User: The target is a VOC domain-containing protein from Chloroflexota.

Target sequence: MPVLGISYVAVWSKNLAANRHVFANVLELPISYEDENIVVFETDGAQLVLQRATGADEHLDGTIQFGFHVTELEEVTRALIEAGQTIELDREELGMKQRVTVLRLSSGQSVEFIGE

Starting binder: VTRRERLAFILLAILGESFREYDRALRAGDDDEARRLRRRIIDVADELDKMSPPPDAEARRAFVRRKLDELEAAR

Predicted structure:
């Protein structure tokens, strides 16, 4: 059975700077990567990601996204399909032997599974 | 799992999402958004390359080039 863990939690916000201030300056979380649209913080668990909700993604403001790192993507994807789940993206290639499956929950959220 | 491996995983997830956003922008004819997303794809891939041995970085650059060509040709 593949080992499943939540690898990241992403918070979408129109006001990236305000959220960055909270986590970087008030809470003093270390930043492991940053550009004008993305901030990734190191934590002891799943990484916290802030993403700027702009352009085509503006409607995502205020939402949270998360994903799993899996060791057996084929096995996870087959289990979801056999369970009758809606697969929005089926083992799409990301390069370097990594692929992604995107599950669409009945509540509308997308959940990513990434691995080999 | 090291901290670098965790960051690489997140950047890989962002790269994949960015390709999907780019495809949508191209199909919608939104040239400004497409240009922005193309830049994001390149920048994120460059960060991943910094974490990779040179042969793996070269392979990723080839993959990214191929994927961009496919999306742009389908427009």
């Amino acid at each position: 059975m593949p080992v499943l863990g939540i690898s990241y939690v992403a918070v979408w916000s129109k006001n990236l700077a305000a959220n960055r201030h909270v986590f970087a300056n008030v809470l003093e979380l270390p930043i492991s990567y940053e550009d004008e649209n993305i901030v990734v913080f190191e934590t002891d668990g799943a990484q916290l990601v802030l993403q700027r909700a702009t352009g085509a993604d503006e409607h995502l403001d205020g939402t949270i996204q998360f994903g799993f790192h899996v060791t057996e993507l084929e096995e996870v994807t087959r289990a979801l399909i056999e369970a009758g789940q809606t697969i929005e993206l089926d083992r799409e290639e990301l390069g370097m032997k990594q692929r992604v499956t995107v599950l669409r929950l009945s509540s509308g959220q997308s959940v990513e599974f990434i691995g080999e | 799992v090291t901290r670098r491996e965790r960051l690489a995983f997140i950047l890989l997830a962002i790269l994949g999402e960015s390709f999907r956003e780019y495809d949508r922008a191209l199909r919608a004819g939104d040239d400004d958004e497409a240009r922005r997303l193309r830049r994001r794809i390149i920048d994120v891939a460059d960060e991943l390359d910094k974490m990779s041995p040179p042969p793996d970085a070269e392979a990723r650059r080839a993959f990214v080039r191929r994927k961009l060509d496919e999306l742009e040709a389908a427009r």

Advisor: Every structure and outcome here is a computed prediction, with no lab measurement behind it.

User: Binder Asp56, in a loop, rests against target Met96. What does Asp56 to Glu do to the strength of the complex?

Advisor: Nothing notable is predicted, so the starting design remains the incumbent. Glu keeps the charge and the Met96 contact, which probably makes its extra length immaterial.

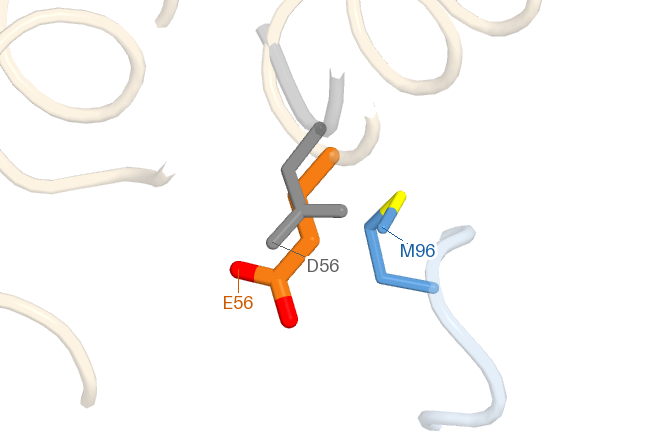
Asp56 to Glu beside target Met96, with old side chains gray, new ones orange and target residues blue. Throughout, dashed lines are the polar contacts of just the one model drawn; the discussion ignores those that don't recur across predictions.

User: At that same Met96 contact, is binder Asp56 to Trp a gain or a loss?

Advisor: A large predicted loss. The model finds no reliable binding arrangement, so contacts cannot explain it; the loop may not accommodate so bulky a ring.

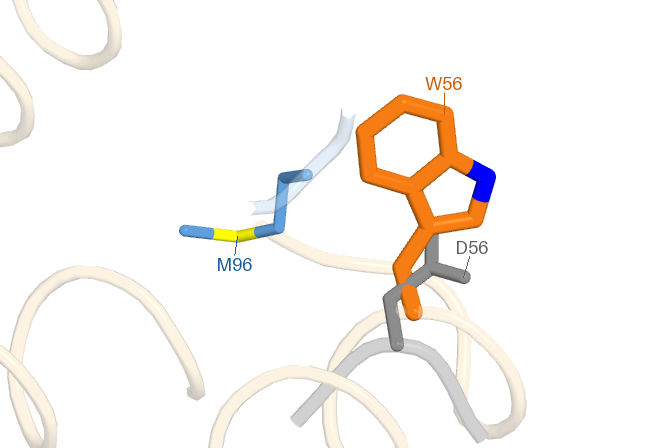
Asp56 to Trp, with target Met96.

User: Binder Ile10 touches target Tyr8, Val40 and Gln47, binder Leu12 touches target Leu94 and Gln98, and binder Lys67 pairs with target Glu92. Should I prioritize Ile10 to Leu, Leu12 to Trp and Lys67 to Tyr together?

Advisor: No, predicted binding falls, and the binder's placement becomes uncertain. Reshaping two packing residues and removing a salt bridge could each contribute.

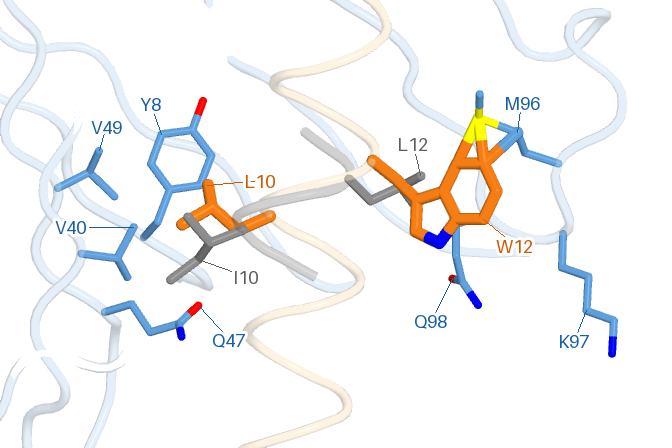
Ile10 to Leu and Leu12 to Trp, with target Tyr8, Val40, Gln47 and Gln98.

User: Binder Glu33, in helix 2, hydrogen bonds to the backbone of target Ala56. How does Glu33 to Tyr affect the complex?

Advisor: It strengthens the modelled complex and becomes the incumbent. Tyr lies against target Thr54, Ala56 and Asp57 and hydrogen bonds to Asp57, while binder Asp30 takes over the backbone bond. A neutral ring with a hydroxyl probably suits this acidic loop better than another carboxylate.

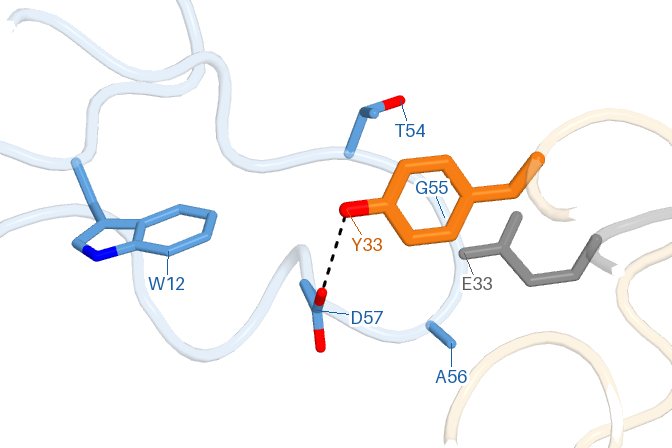
Glu33 to Tyr, with target Thr54, Gly55, Ala56 and Asp57.

User: Binder Phe9 sits against target Ser7, His69 and Ile114, binder Arg39 grazes target Glu36, and binder Asp56 meets target Met96. Do Phe9 to Thr, Arg39 to Gln and Asp56 to Lys add up to a gain or a loss?

Advisor: A large computed loss. Thr reaches only His69, Gln has no lasting contact, and Lys stays on Met96. Losing the ring is a plausible cause, but this variant cannot separate the swaps.

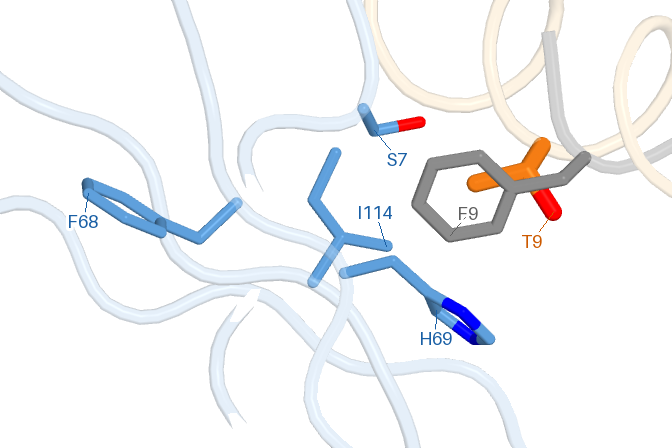
Phe9 to Thr, with target Ser7, Phe68, His69 and Ile114.

User: Binder Arg27, in helix 1, has no stable contact with the target. Does Arg27 to Ala deserve priority?

Advisor: Not particularly; predicted binding is about level, and the incumbent stays. Ala also makes no stable contact, so this side chain seems to matter little.

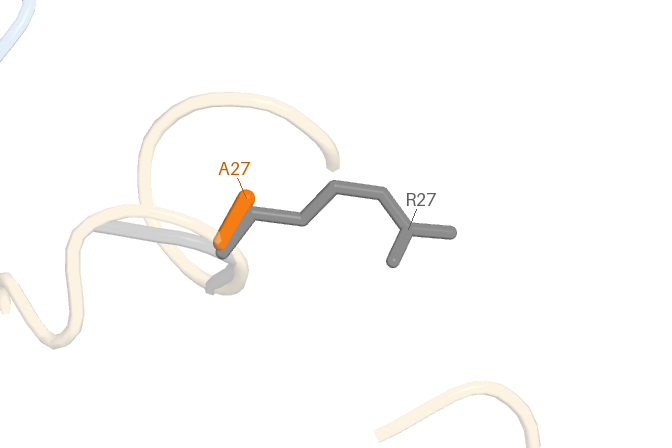
Arg27 to Ala, with no target residue near enough to draw.

User: Binder Glu17, in helix 1, sits near the like charge of target Glu112. What does Glu17 to Ile do?

Advisor: It weakens the predicted complex. Ile packs against target Tyr8, Trp12 and Glu112, but binder Arg36 loses its salt bridge to target Glu36. Covering a carboxylate with hydrocarbon may cost more than relieving the repulsion saves.

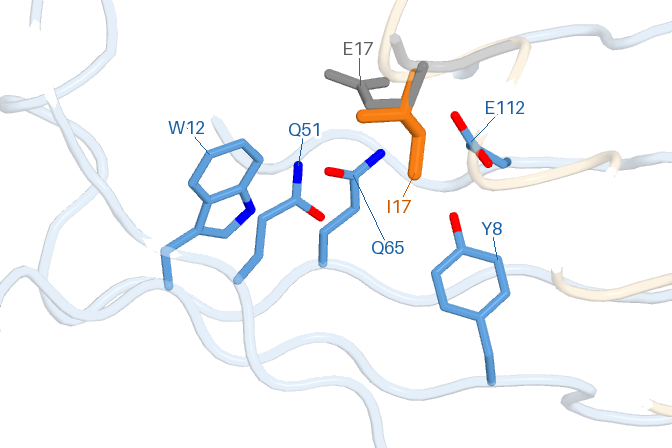
Glu17 to Ile, with target Tyr8, Trp12, Gln65 and Glu112.

User: Is binder Phe9 to Thr alone, at target Ser7, His69 and Ile114, a gain or a loss?

Advisor: A predicted loss, though smaller than with the triple swap. Thr only brushes Ser7 and His69, and binder Leu12 comes off target Leu94. The ring probably fills space that Thr cannot, steadying helix 1.

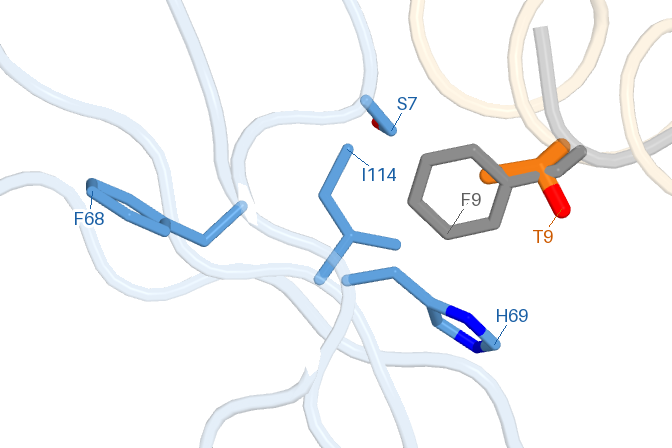
Phe9 to Thr alone, with target Ser7, His69 and Ile114.

User: Binder Arg6, in helix 1, forms a salt bridge with target Glu42. Should I prioritize Arg6 to Asn?

Advisor: No, binding is expected to fall. Asn hydrogen bonds to target Ser7, Gln47 and His69, but the bridge goes and binder Phe9 leaves Ser7. The new bonds apparently fail to repay those losses.

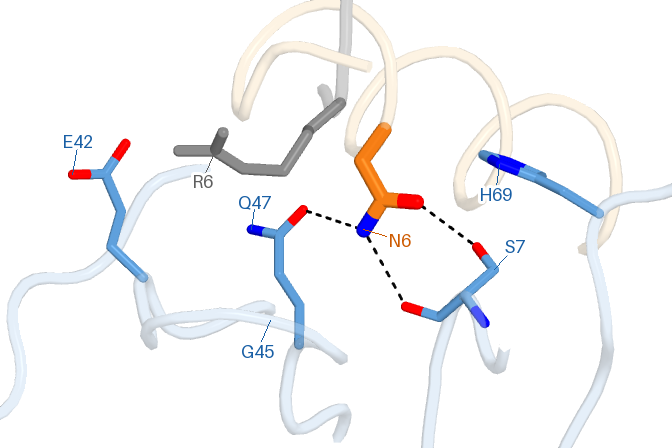
Arg6 to Asn, with target Ser7, Glu42, Gln47 and His69.

User: Besides Phe9 on that patch, binder Ile14 touches target Ile38, and binder Arg20 meets target Leu89 and pairs with Glu112. What do Phe9 to Glu, Ile14 to Lys and Arg20 to Phe do together?

Advisor: They weaken the modelled complex. On the target, Glu hydrogen bonds to Ser7 and His69, Lys to Gln51, and Phe keeps Leu89 without the salt bridge. Putting charges at hydrophobic contacts may hurt, though no swap is isolated.

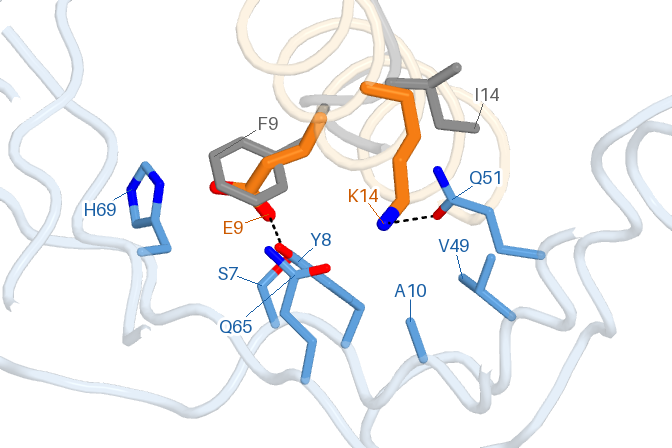
Ile14 to Lys and Phe9 to Glu, with target Ser7, Gln51 and His69.

User: Binder Glu21, in helix 1, touches target Trp12, hydrogen bonds to Gln51 and lies near Asp57. Is Glu21 to Gln a gain or a loss?

Advisor: A predicted gain, making this the incumbent. Gln keeps Trp12 and hydrogen bonds to Asp57 instead of Gln51. The similarly sized amide likely turns repulsion between two acids into attraction.

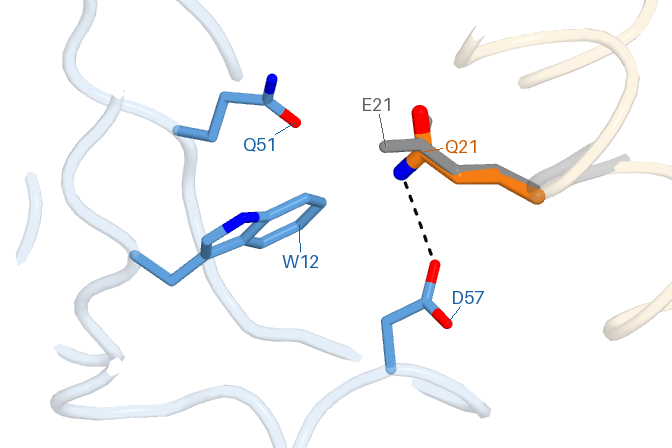
Glu21 to Gln, with target Trp12, Gln51 and Asp57.

User: Binder Arg24, also in helix 1, forms a salt bridge with target Asp57. Is Arg24 to Tyr worth prioritizing?

Advisor: No, predicted binding falls steeply. Tyr rests on target Ala56 and the bridge disappears, suggesting that this position needs positive charge facing the acidic loop.

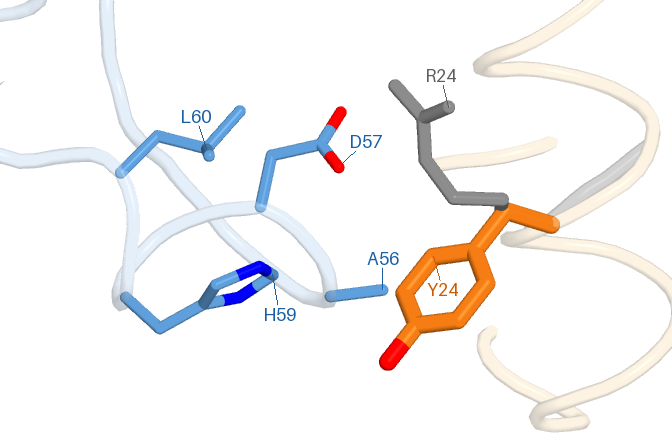
Arg24 to Tyr, with target Ala56 and Asp57.

User: Binder Asp43 and Asp49, in helix 2, make no lasting target contact, while binder Asp56 touches target Met96. How do Asp43 to Pro, Asp49 to Asn and Asp56 to Asn affect the complex?

Advisor: They strengthen it in the prediction, and all three enter the incumbent. None holds a stable target contact, but binder Leu12, Glu17 and Arg40 gain contacts with target Ile114, Gln65 and Asn37, respectively. Shedding negative charge may help against an acidic target, or the helices may settle differently; no single swap can be credited.

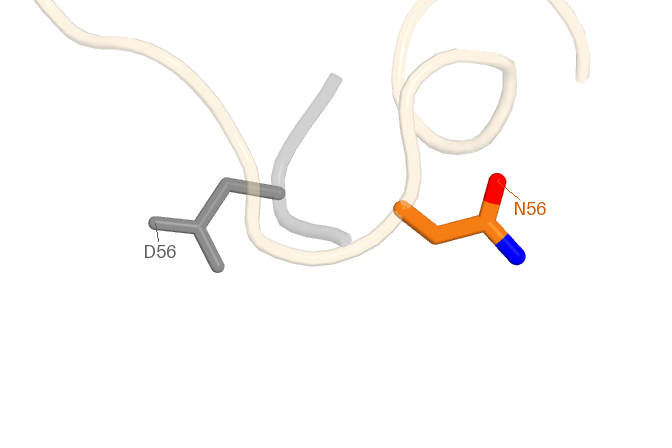
Asp56 to Asn, with the old binder laid onto the new pose and no target residue near enough to draw.

User: Binder Arg6 pairs with target Glu42, binder Leu7 touches target Ser32, and binder Leu37 has no regular partner. Are Arg6 to Lys, Leu7 to Arg and Leu37 to Ala a gain or a loss?

Advisor: Seemingly a wash in the model, so the incumbent stands. Lys hydrogen bonds to the target backbone at Asp44 and Gly45, Arg does so at Ser32, and Ala stays clear. Binder Arg3 picks up Glu42, perhaps compensating for the lost bridge.

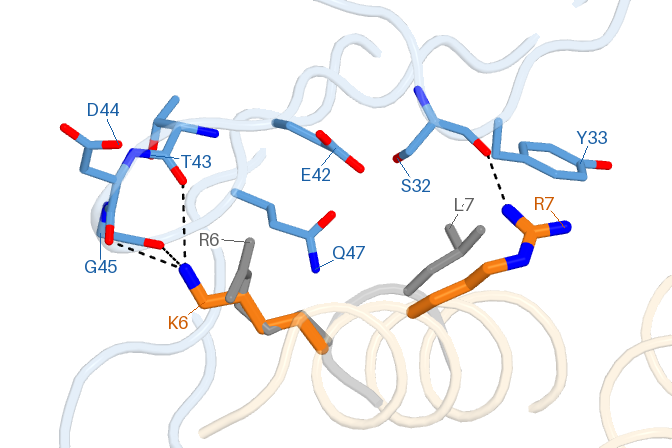
Arg6 to Lys and Leu7 to Arg, with target Ser32, Glu42, Asp44 and Gly45.

User: Binder Ile14, in helix 1, nestles against target Ile38. Should I prioritize Ile14 to Phe?

Advisor: No, computed binding drops sharply. Phe touches target Ile38 and Gln51, but binder Leu12 loses target Ile114. The larger ring may nudge the helix out of its seat.

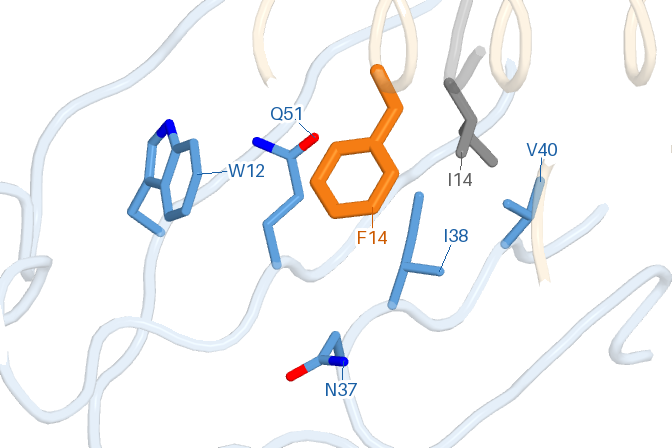
Ile14 to Phe, with target Ile38 and Gln51.

User: Binder Phe19, in helix 1, only skims target Leu94. What does Phe19 to Leu do to the complex?

Advisor: It greatly weakens the predicted complex. Leu has no steady partner on the target, and binder Leu12 and Glu17 lose target Ile114 and Gln65. So slight an original contact hardly explains this; Phe may support the binder's own fold.

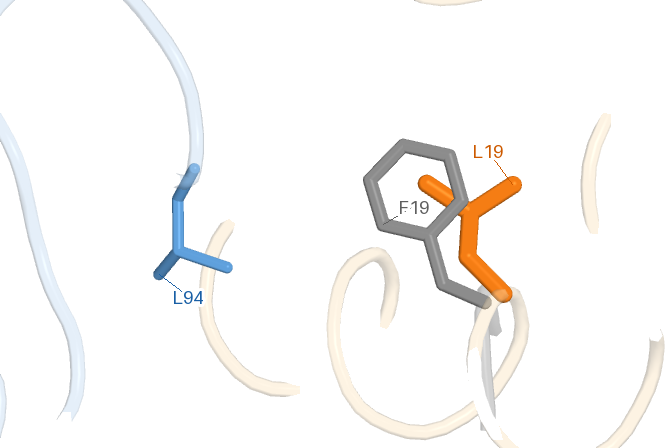
Phe19 to Leu, with target Leu94.

User: Binder Leu12 contacts target Leu94, Gln98 and Ile114, binder Gly16 grazes target Leu94, and binder Tyr33 covers the target's loop from Thr54 to Asp57. Are Leu12 to Ile, Gly16 to Leu and Tyr33 to Ala a gain or a loss?

Advisor: A large predicted loss, with no trustworthy placement of the binder. Altered branching, crowding at position 16 and the missing ring are all possible causes.

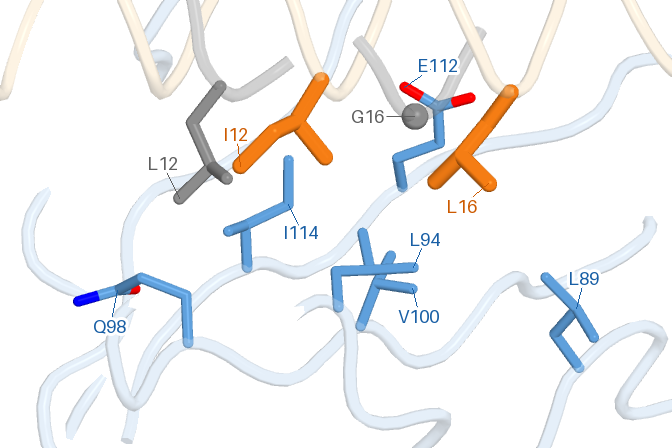
Leu12 to Ile and Gly16 to Leu, with target Leu94, Gln98 and Ile114.

User: Which design is best overall, and what does this target want?

Advisor: The best carries Glu21 to Gln, Glu33 to Tyr, Asp43 to Pro, Asp49 to Asn and Asp56 to Asn. It is predicted to bind far better than the start, with a confidently modelled interface.

Final binder: VTRRERLAFILLAILGESFRQYDRALRAGDDDYARRLRRRIIPVADELNKMSPPPNAEARRAFVRRKLDELEAAR

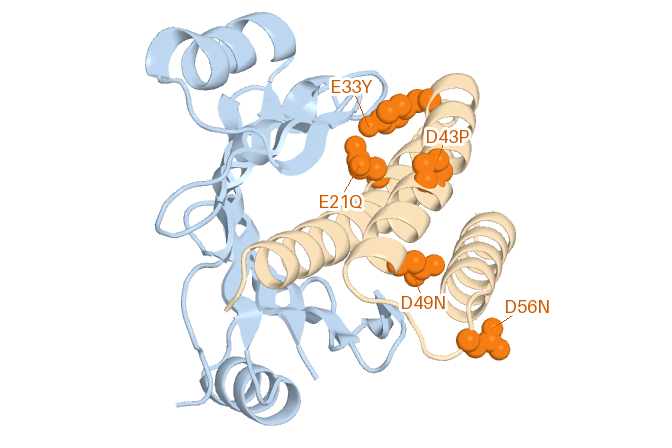
The final complex, with the target pale blue, the binder pale orange and side chains that differ from the start as orange spheres.

The predictions favor a binder whose helix 1 lays well-fitted hydrophobic side chains on the target's strands: aromatic Phe9 against target His69 and Ile114, and compact Ile14 against target Ile38, with Phe19 retained. Binder Ile10 and Leu12 also pack there, though they were changed only in combinations. Binder helix 3 adds Phe63 against target Leu94 and Lys67 opposite target Glu92.

Around that core, the predictions favor partners for the target's acids. Target Asp57 takes hydrogen bonds from binder Gln21 and Tyr33 and positive charge from binder Arg24, while target Glu42 and Glu112 pair with binder Arg6 and Arg20.

On the binder, they argue against acids at 21 and 33, Ile in place of polar Glu17, bulky rings at 14 and 56, smaller side chains at 9 and 19, and giving up the positive charge at 6 or 24.